The target is a DUF4377 domain-containing protein from Flavobacteriaceae.

Target sequence: MKNAILLLLAALIFSCSATDESITSEEVDLAVDHYKTTSAYNGTAFVIYENGSLGDENARVYGQIDNFNFEPGYTYSLRATKTTTENAGTNTKTIRYKATSMDSRQAVRPDAEFRIPMIKFINGRGMATFIRRQADSTFILGNEIPFKCNYFCPDLDRAIEQKNEVTGIFKHGPDGSYLLMSLLD

Starting nanobody binder, numbered sequentially along its chain: EVQLVESGGGLVQPGGSLRLSCTTSTSIRSFIATGWYRQAPGKQRELVASISLFGATKYADSMKGRFTISRDNARNTVFLEMNNLTTEDTAVYYCNARMEGPLDGYLYYWGQGTQVTVSS

The predicted pose of the binder on its target:
Amino acid sequence: MKNAILLLLAALIFSCSATDESITSEEVDLAVDHYKTTSAYNGTAFVIYENGSLGDENARVYGQIDNFNFEPGYTYSLRATKTTTENAGTNTKTIRYKATSMDSRQAVRPDAEFRIPMIKFINGRGMATFIRRQADSTFILGNEIPFKCNYFCPDLDRAIEQKNEVTGIFKHGPDGSYLLMSLLD
Amino acid sequence: EVQLVESGGGLVQPGGSLRLSCTTSTSIRSFIATGWYRQAPGKQRELVASISLFGATKYADSMKGRFTISRDNARNTVFLEMNNLTTEDTAVYYCNARMEGPLDGYLYYWGQGTQVTVSS
Repeated sequence: MKNAILLLLAALIFSCSATDESITSEEVDLAVDHYKTTSAYNGTAFVIYENGSLGDENARVYGQIDNFNFEPGYTYSLRATKTTTENAGTNTKTIRYKATSMDSRQAVRPDAEFRIPMIKFINGRGMATFIRRQADSTFILGNEIPFKCNYFCPDLDRAIEQKNEVTGIFKHGPDGSYLLMSLLD
Repeated sequence: EVQLVESGGGLVQPGGSLRLSCTTSTSIRSFIATGWYRQAPGKQRELVASISLFGATKYADSMKGRFTISRDNARNTVFLEMNNLTTEDTAVYYCNARMEGPLDGYLYYWGQGTQVTVSS
């Protein structure tokens, strides 16, 4: 009798834990921008647009894409599987993309400019820094992408020390690097 | 926990104006985009306007020119100015915000809504 009661209790505990997650999948079209931005959770992230026009800042999301060979300086049109995991117990939703085909890519102008927050407020963490100095004239973004700081190297050091919010305007540099062209307040 | 609190709704005559406010409990710069949706009785919730982190605006076609979205980062507030209102603008207006989540995903937040009634 005692062993049968213990087995029943173990089964109930396991069963409750298994029902808090739901997983759904769908096929989506993605447009992927020509640069990566900073991510609070993954260092860097792709700039992604679902089922919509590239460049709509109100539709963009930041995320990762599995099975995708990204080359900076190109915009991409992809077909992807979107997997949504919802956890009712924690009220969270996680979205993952896996590329199933690359439909096209298009080179951007060499002088295309793009904006990346380098020091930004993160809910639950406060002001957070996503850059660090790598050498006299270079920093690294999200522990992944080197960039030349040009005339702004001392400004970046000061912003890091003071935890000031800063966004940079960049261009593409050689070998997948970036060039910092100006700072936004 | 993130909270969005709307205010500024009410009863207004056709042709009138209202300004809605949505105040966020965290820095508004935490959000990739913020905006307004509305839902009339028996209809689906629809986009009215949104504004991105960097200030780009988007409007539903029927609201363009009558409605203006803006934000005040220092006060953590997003506004919707509504002009030339008609009875078809009667709805509950909801503030919405989207941010990168603490997990490999993203989050949407909704306010509780504010009623706008356009009636003679």

All structures and outcomes here come from computation, and none has been measured.

## Trial 1: A33V

Ala33, in the binder's CDR1, only grazes Asn58, a helical residue of the target. The binder with A33V is predicted to outbind the starting design, and it becomes the working design.

Val33 rests against target Asn58, and its extra methyl groups probably fill space that alanine leaves empty. Elsewhere, binder Tyr106 gains a hydrogen bond to the backbone of target Tyr62, while binder Glu100 loses contacts with target Ser39 and Tyr41.

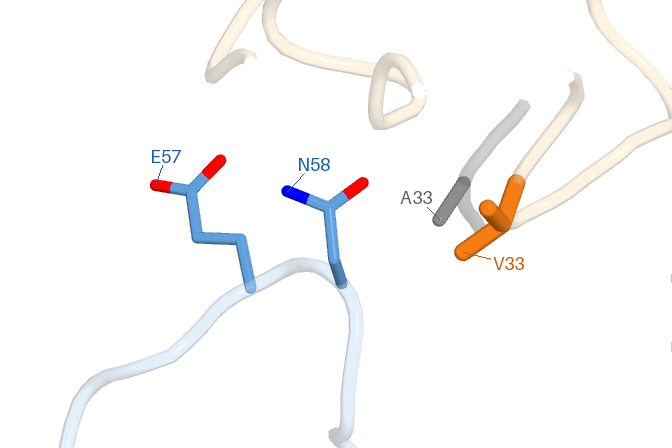
A33V beside target Glu57 and Asn58, with the old side chain in gray, the new one in orange and target residues in blue. Dashes in these pictures mark polar contacts in a single prediction; the text follows the consensus of the predictions, so the two can differ.

## Trial 2: M99R/P102R

In CDR3, Met99 lies against target Asn123 and Pro102 against target Tyr41. The predicted effect of M99R/P102R on binding, judged against the working design, is a large reduction, so both mutations are dropped.

The variant cannot be placed reliably on the target. Long, charged side chains may suit these nonpolar contacts poorly, but either mutation could be responsible.

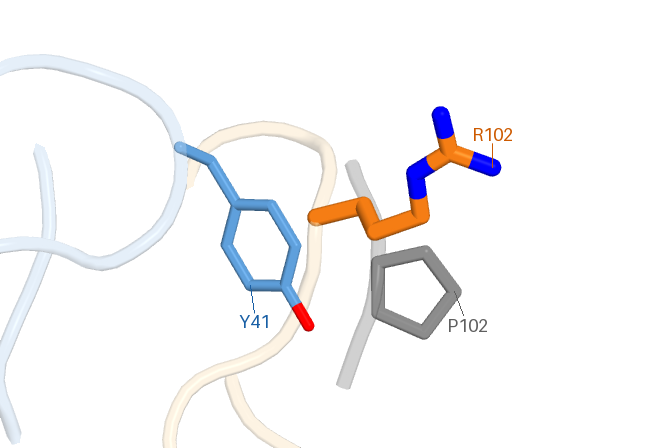
P102R with target Tyr41.

## Trial 3: R29S

Arg29, in CDR1, leans on target Glu165 and forms a salt bridge with it. Against the working design, R29S likely ties on binding, and Arg29 stays.

Ser29 hydrogen-bonds to the same glutamate, and binder Glu100 recovers its contacts with target Ser39 and Tyr41. A neutral polar partner seems to serve this target loop about as well as a charged one.

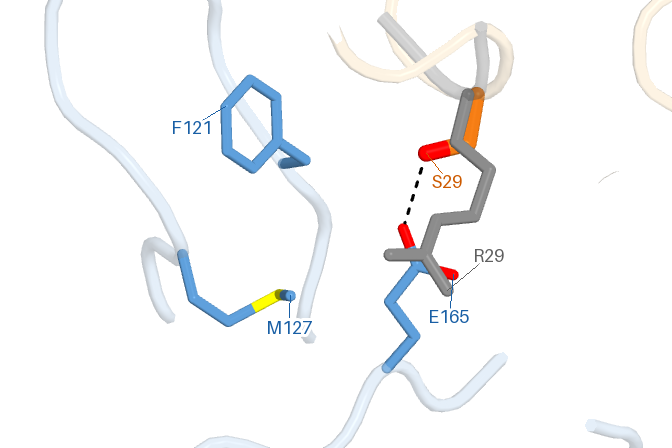
R29S with target Phe121, Met127 and Glu165.

## Trial 4: L53F/F54L

In CDR2, Leu53 just brushes target Pro117, while Phe54 lies against target Glu57, Arg115, Pro117 and Thr167. The predicted outcome of L53F/F54L is a gain in binding, and both mutations enter the working design.

Phe53 now sits against target Pro117, whereas Leu54 keeps only target Arg115. Binder Ser30 meets target Asn123, and binder Glu100 regains target Ser39 and Tyr41. Aromatic rings pair well with proline, which suggests Phe53 is helping, although this trial alone cannot separate the mutations.

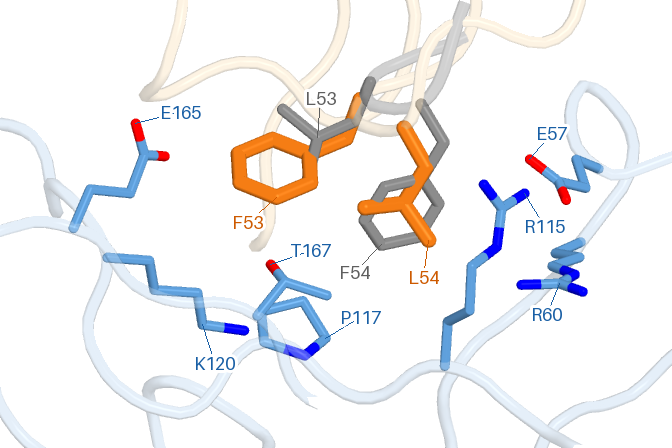
L53F/F54L with target residues including Glu57, Arg115, Pro117 and Thr167.

## Trial 5: S50E/L54V

Ser50, in CDR2, hydrogen-bonds to target Asn58, and Leu54 touches target Arg115. If the binder is given S50E/L54V, it will likely bind the target far worse, so neither is kept.

No dependable arrangement of the complex emerges. Glutamate may crowd target Asn58 and bring negative charge near target Asp56 and Glu57, while valine is short and branches beside the backbone. Either could be the cause.

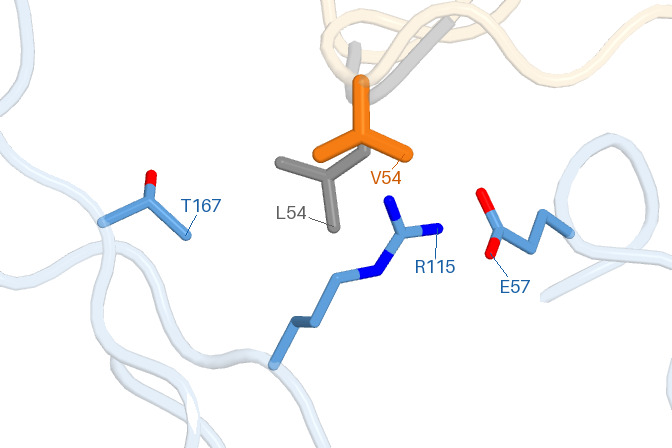
L54V, laid onto the earlier design's pose, with target Glu57, Arg115 and Thr167.

## Trial 6: S50N/T57P

Binder Ser50 has its hydrogen bond to target Asn58, which binder Thr57, also in CDR2, scarcely reaches. The binder with S50N/T57P is predicted to underperform the working design by a wide margin and is set aside.

Asn50 touches target Asn58 without the hydrogen bond, and Pro57 stays marginal. Binder Ser30 loses target Asn123, and binder Glu100 loses its bond to target Ser39. Position 50 may need a small hydroxyl side chain, but proline could also distort the CDR2 backbone.

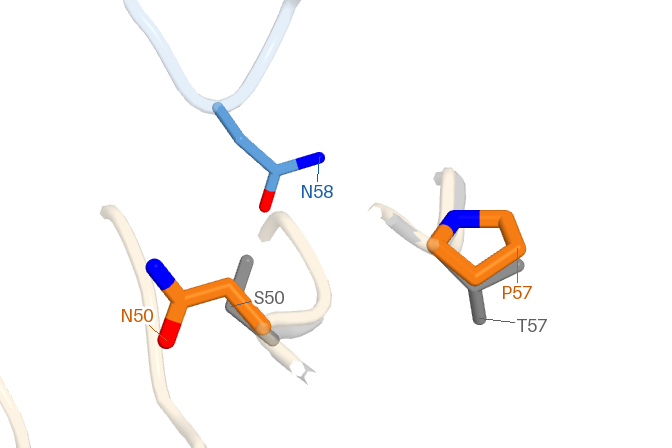
S50N/T57P with target Asn58.

## Trial 7: L54F

Leu54 contacts only target Arg115, and this mutation restores the original phenylalanine beside Phe53. The computed effect of L54F on binding is an improvement, and it joins the working design.

Phe54 spans target Arg115, Pro117 and Thr167, although binder Ser30 slips away from target Phe121 and Asn123. A broad ring probably covers this strand surface better than leucine does. The design now differs from that of trial 1 by L53F alone, so the earlier gain can be credited to Phe53.

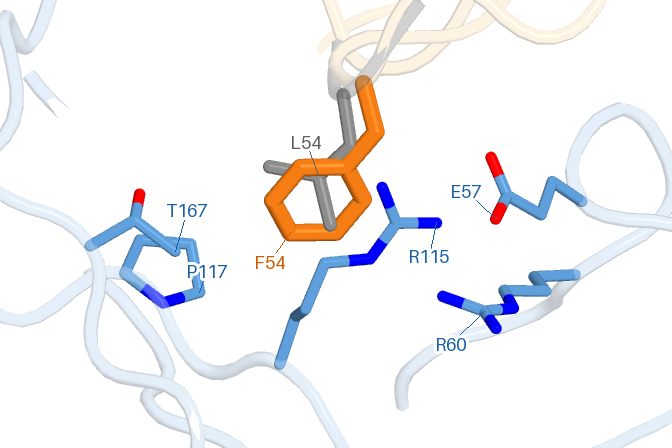
L54F with target residues including Arg115, Pro117 and Thr167.

## Trial 8: Y108V

Tyr108, in CDR3, lies along target Asn91, Thr92 and Lys93 and shares a backbone hydrogen bond with Asn91. Against the working design, Y108V likely ties on binding and is not adopted.

Val108 gives up the packing but still makes a backbone hydrogen bond to target Asn91. Binder Tyr106 loses its bond to target Tyr62, while binder Ser30 and Arg98 add contacts. The main chain may matter more here than the ring.

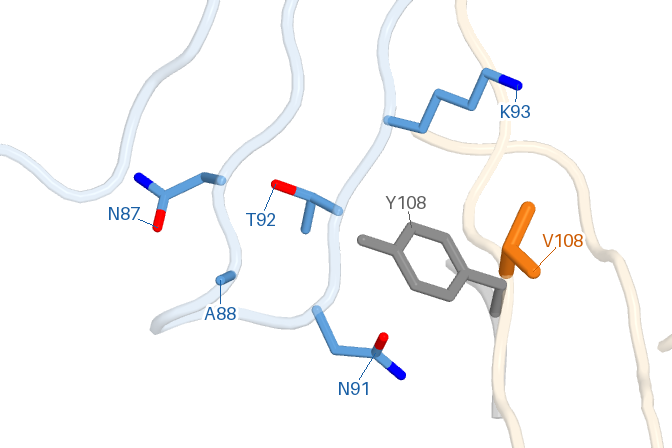
Y108V with target residues including Asn91, Thr92 and Lys93.

## Trial 9: I32G

Ile32, in CDR1, rests on target Tyr62. The predicted outcome of I32G is no real change in binding, and the working design keeps isoleucine.

Gly32 has no lasting contact with the target, while binder Arg98 gains a hydrogen bond to the backbone of target Asn58. The isoleucine contact either contributes little or is compensated.

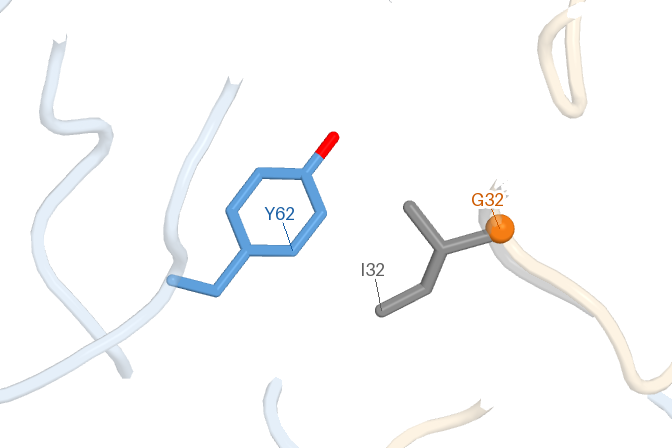
I32G with target Tyr62.

## Trial 10: K58T/E100R

Binder Lys58, in CDR2, touches target Asp56 and Asn58 and forms a salt bridge with Asp56. Glu100, in CDR3, nestles against target Ser39, Ala40 and Tyr41, hydrogen-bonding to Ser39 and the Ala40 backbone. If the binder is given K58T/E100R, it will likely bind much more weakly, so the pair is discarded.

The position of this variant on the target is uncertain. Threonine cannot form the salt bridge, and arginine replaces a hydrogen-bond acceptor with a bulkier donor of opposite charge. Either change might explain the loss.

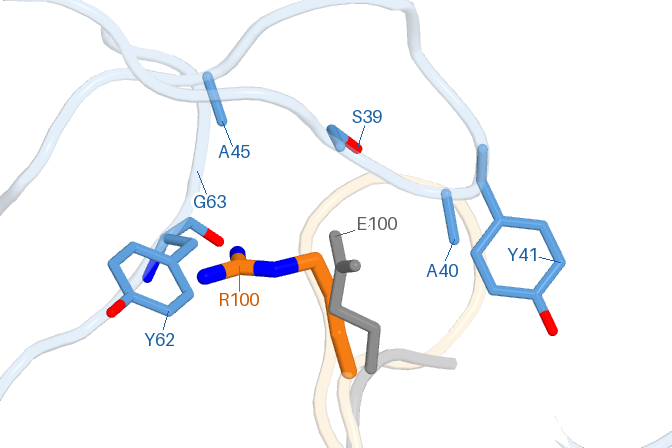
E100R, laid onto the earlier design's pose, with target residues including Ser39, Ala40 and Tyr41.

## Trial 11: A56S

Ala56, in CDR2, touches target Glu57 and has a backbone hydrogen bond to target Asn58. The binder with A56S is predicted to match the working design, which retains alanine.

Ser56 preserves these contacts and adds a hydrogen bond to target Glu57, and binder Leu103 gains a backbone bond to target Arg96. New hydrogen bonds often just replace bonds to water, which may be why nothing is gained.

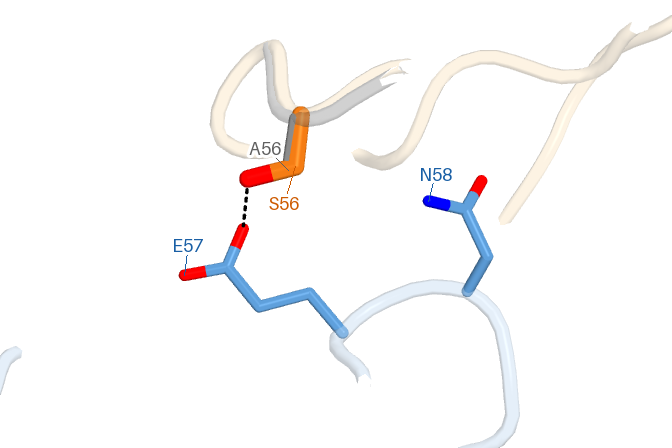
A56S with target Glu57 and Asn58.

## Trial 12: S30Q

Ser30, in CDR1, makes only glancing contact with target Phe121, Ile122 and Asn123. The modelled effect of S30Q on binding is a reduction, and serine stays.

Gln30 presses against target Phe121 and Asn123 and hydrogen-bonds to the Asn123 backbone. However, binder Thr26 loses both its hydrogen bond and its packing with that asparagine. The longer side chain appears to displace a more useful neighbor.

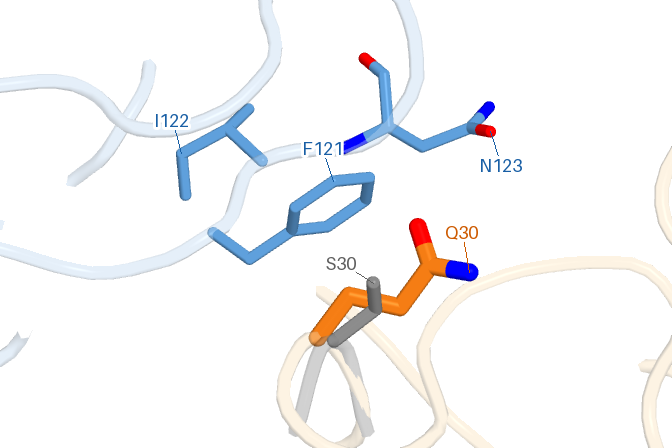
S30Q with target Phe121, Ile122 and Asn123.

## Trial 13: R98Q

Arg98, in CDR3, hydrogen-bonds to the backbone of target Arg60. Against the working design, R98Q likely ties on binding and is not carried forward.

Gln98 makes no persistent target contact. Binder Tyr106 and Tyr108 also lose some packing along the target's Asn91 to Ile95 strand, while binder Ser30 meets target Phe121. The contacts do not explain why these losses cost so little.

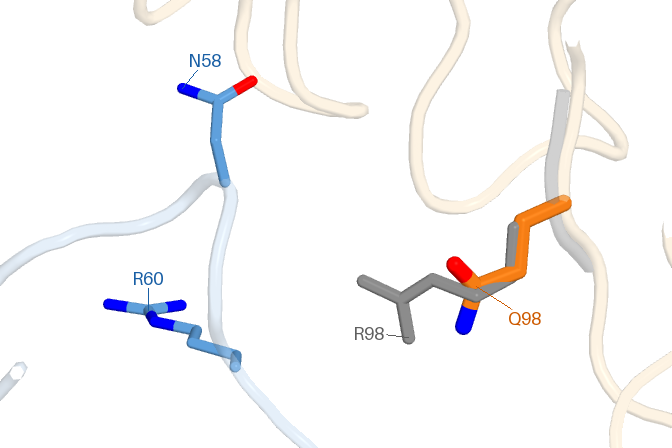
R98Q with target Asn58 and Arg60.

## Trial 14: P102A

Pro102, in CDR3, sits against target Tyr41. The computed outcome of P102A is essentially unchanged binding, so proline remains.

Ala102 still touches the tyrosine, though binder Tyr106 loses target Ile95. A small nonpolar side chain seems sufficient. Trial 2 therefore probably does not fail simply for lack of the proline ring.

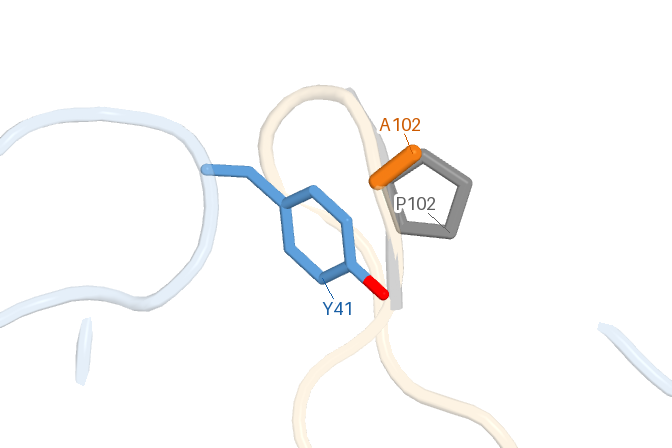
P102A with target Tyr41.

## Trial 15: V33L

Val33, in CDR1, rests against target Asn58. If the binder is given V33L, it will likely bind the target no differently, and valine is retained.

Leu33 also meets target Asn58, and binder Ser30 reaches target Phe121, but binder Ser52 and Arg98 lose hydrogen bonds to target Asn58 and Arg60, respectively. The site seems to reward more bulk than alanine offers, with no further benefit beyond valine.

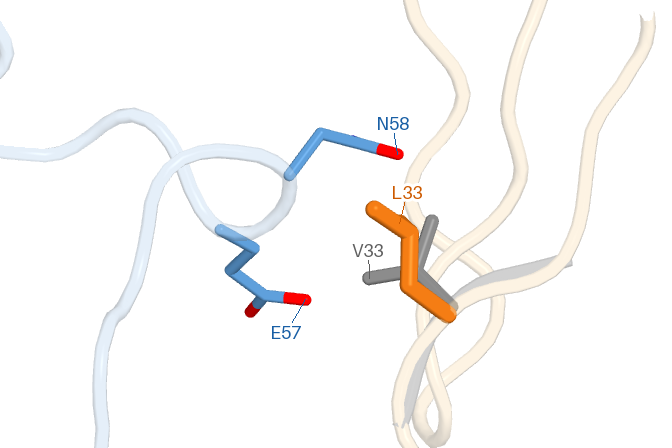
V33L with target Glu57 and Asn58.

## Trial 16: F54I

Phe54, in CDR2, covers target Arg115, Pro117 and Thr167. The binder with F54I is predicted to fall far short of the working design, so phenylalanine stays.

This single mutation leaves no trustworthy model of the complex. Leucine is a tolerable if poorer occupant, so lost aromaticity is unlikely to be the whole reason. Isoleucine branches at the beta carbon, as does the valine of trial 5, and that shape may fit the loop or the target surface badly.

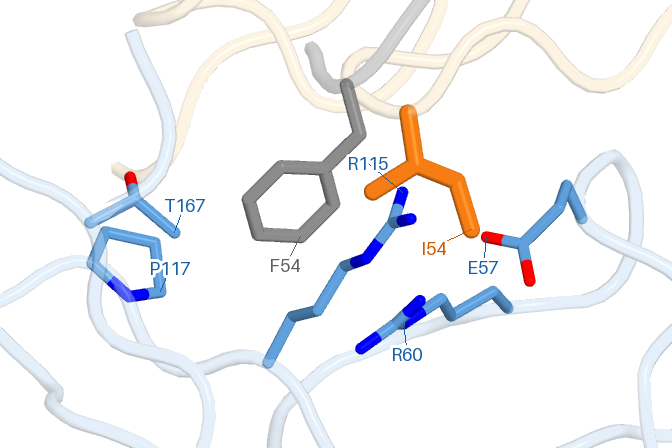
F54I with target residues including Arg115, Pro117 and Thr167.

## Trial 17: F53Y

Phe53, in CDR2, lies against target Pro117. The predicted effect of F53Y on binding is neutral, and the working design is unchanged.

Tyr53 keeps the proline contact and adds a hydrogen bond to target Glu165. Binder Tyr106 trades contacts with target Val61 and Tyr62 for one with target Lys93. The ring common to phenylalanine and tyrosine probably supplies the advantage over leucine.

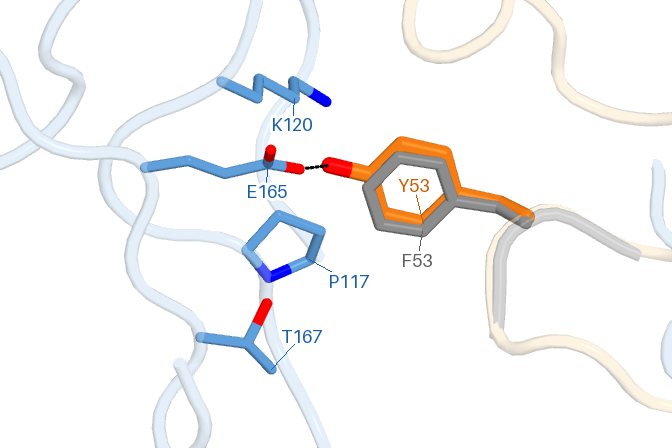
F53Y with target Pro117, Lys120, Glu165 and Thr167.

## What this target wants

The best design overall is that of trial 7, which carries A33V/L53F. It has a confidently modelled interface and is predicted to bind far better than the starting design.

Final sequence: EVQLVESGGGLVQPGGSLRLSCTTSTSIRSFIVTGWYRQAPGKQRELVASISFFGATKYADSMKGRFTISRDNARNTVFLEMNNLTTEDTAVYYCNARMEGPLDGYLYYWGQGTQVTVSS

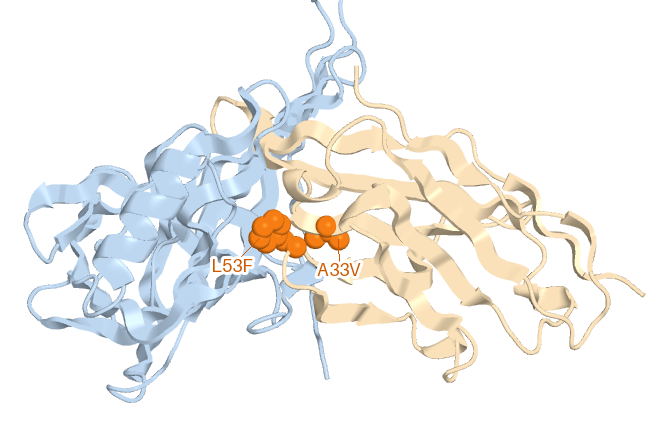
The whole final complex, with the target in pale blue, the binder in pale orange and side chains that differ from the start as orange spheres.

The predictions favor adjacent aromatic rings in CDR2: phenylalanine or tyrosine at binder position 53 against target Pro117, and phenylalanine at 54 across target Arg115, Pro117 and Thr167. At binder position 33 they favor valine or leucine against target Asn58.

They also support keeping binder Ser50 for target Asn58, binder Lys58 for target Asp56, and binder Glu100 for target Ser39 to Tyr41, along with binder Met99 and proline or alanine at 102. This advice is less certain, because the damaging mutations at these positions all come in pairs. Binder positions 29, 32, 56, 98 and 108 each tolerate the substitution tried.

The predictions argue against beta-branched residues at binder position 54 and against glutamine at 30, where a small side chain seems to leave room for binder Thr26. Extra hydrogen bonds from positions 53 and 56 bring no predicted gain, so the better prospect on this target is well-fitted nonpolar packing that preserves the existing polar contacts.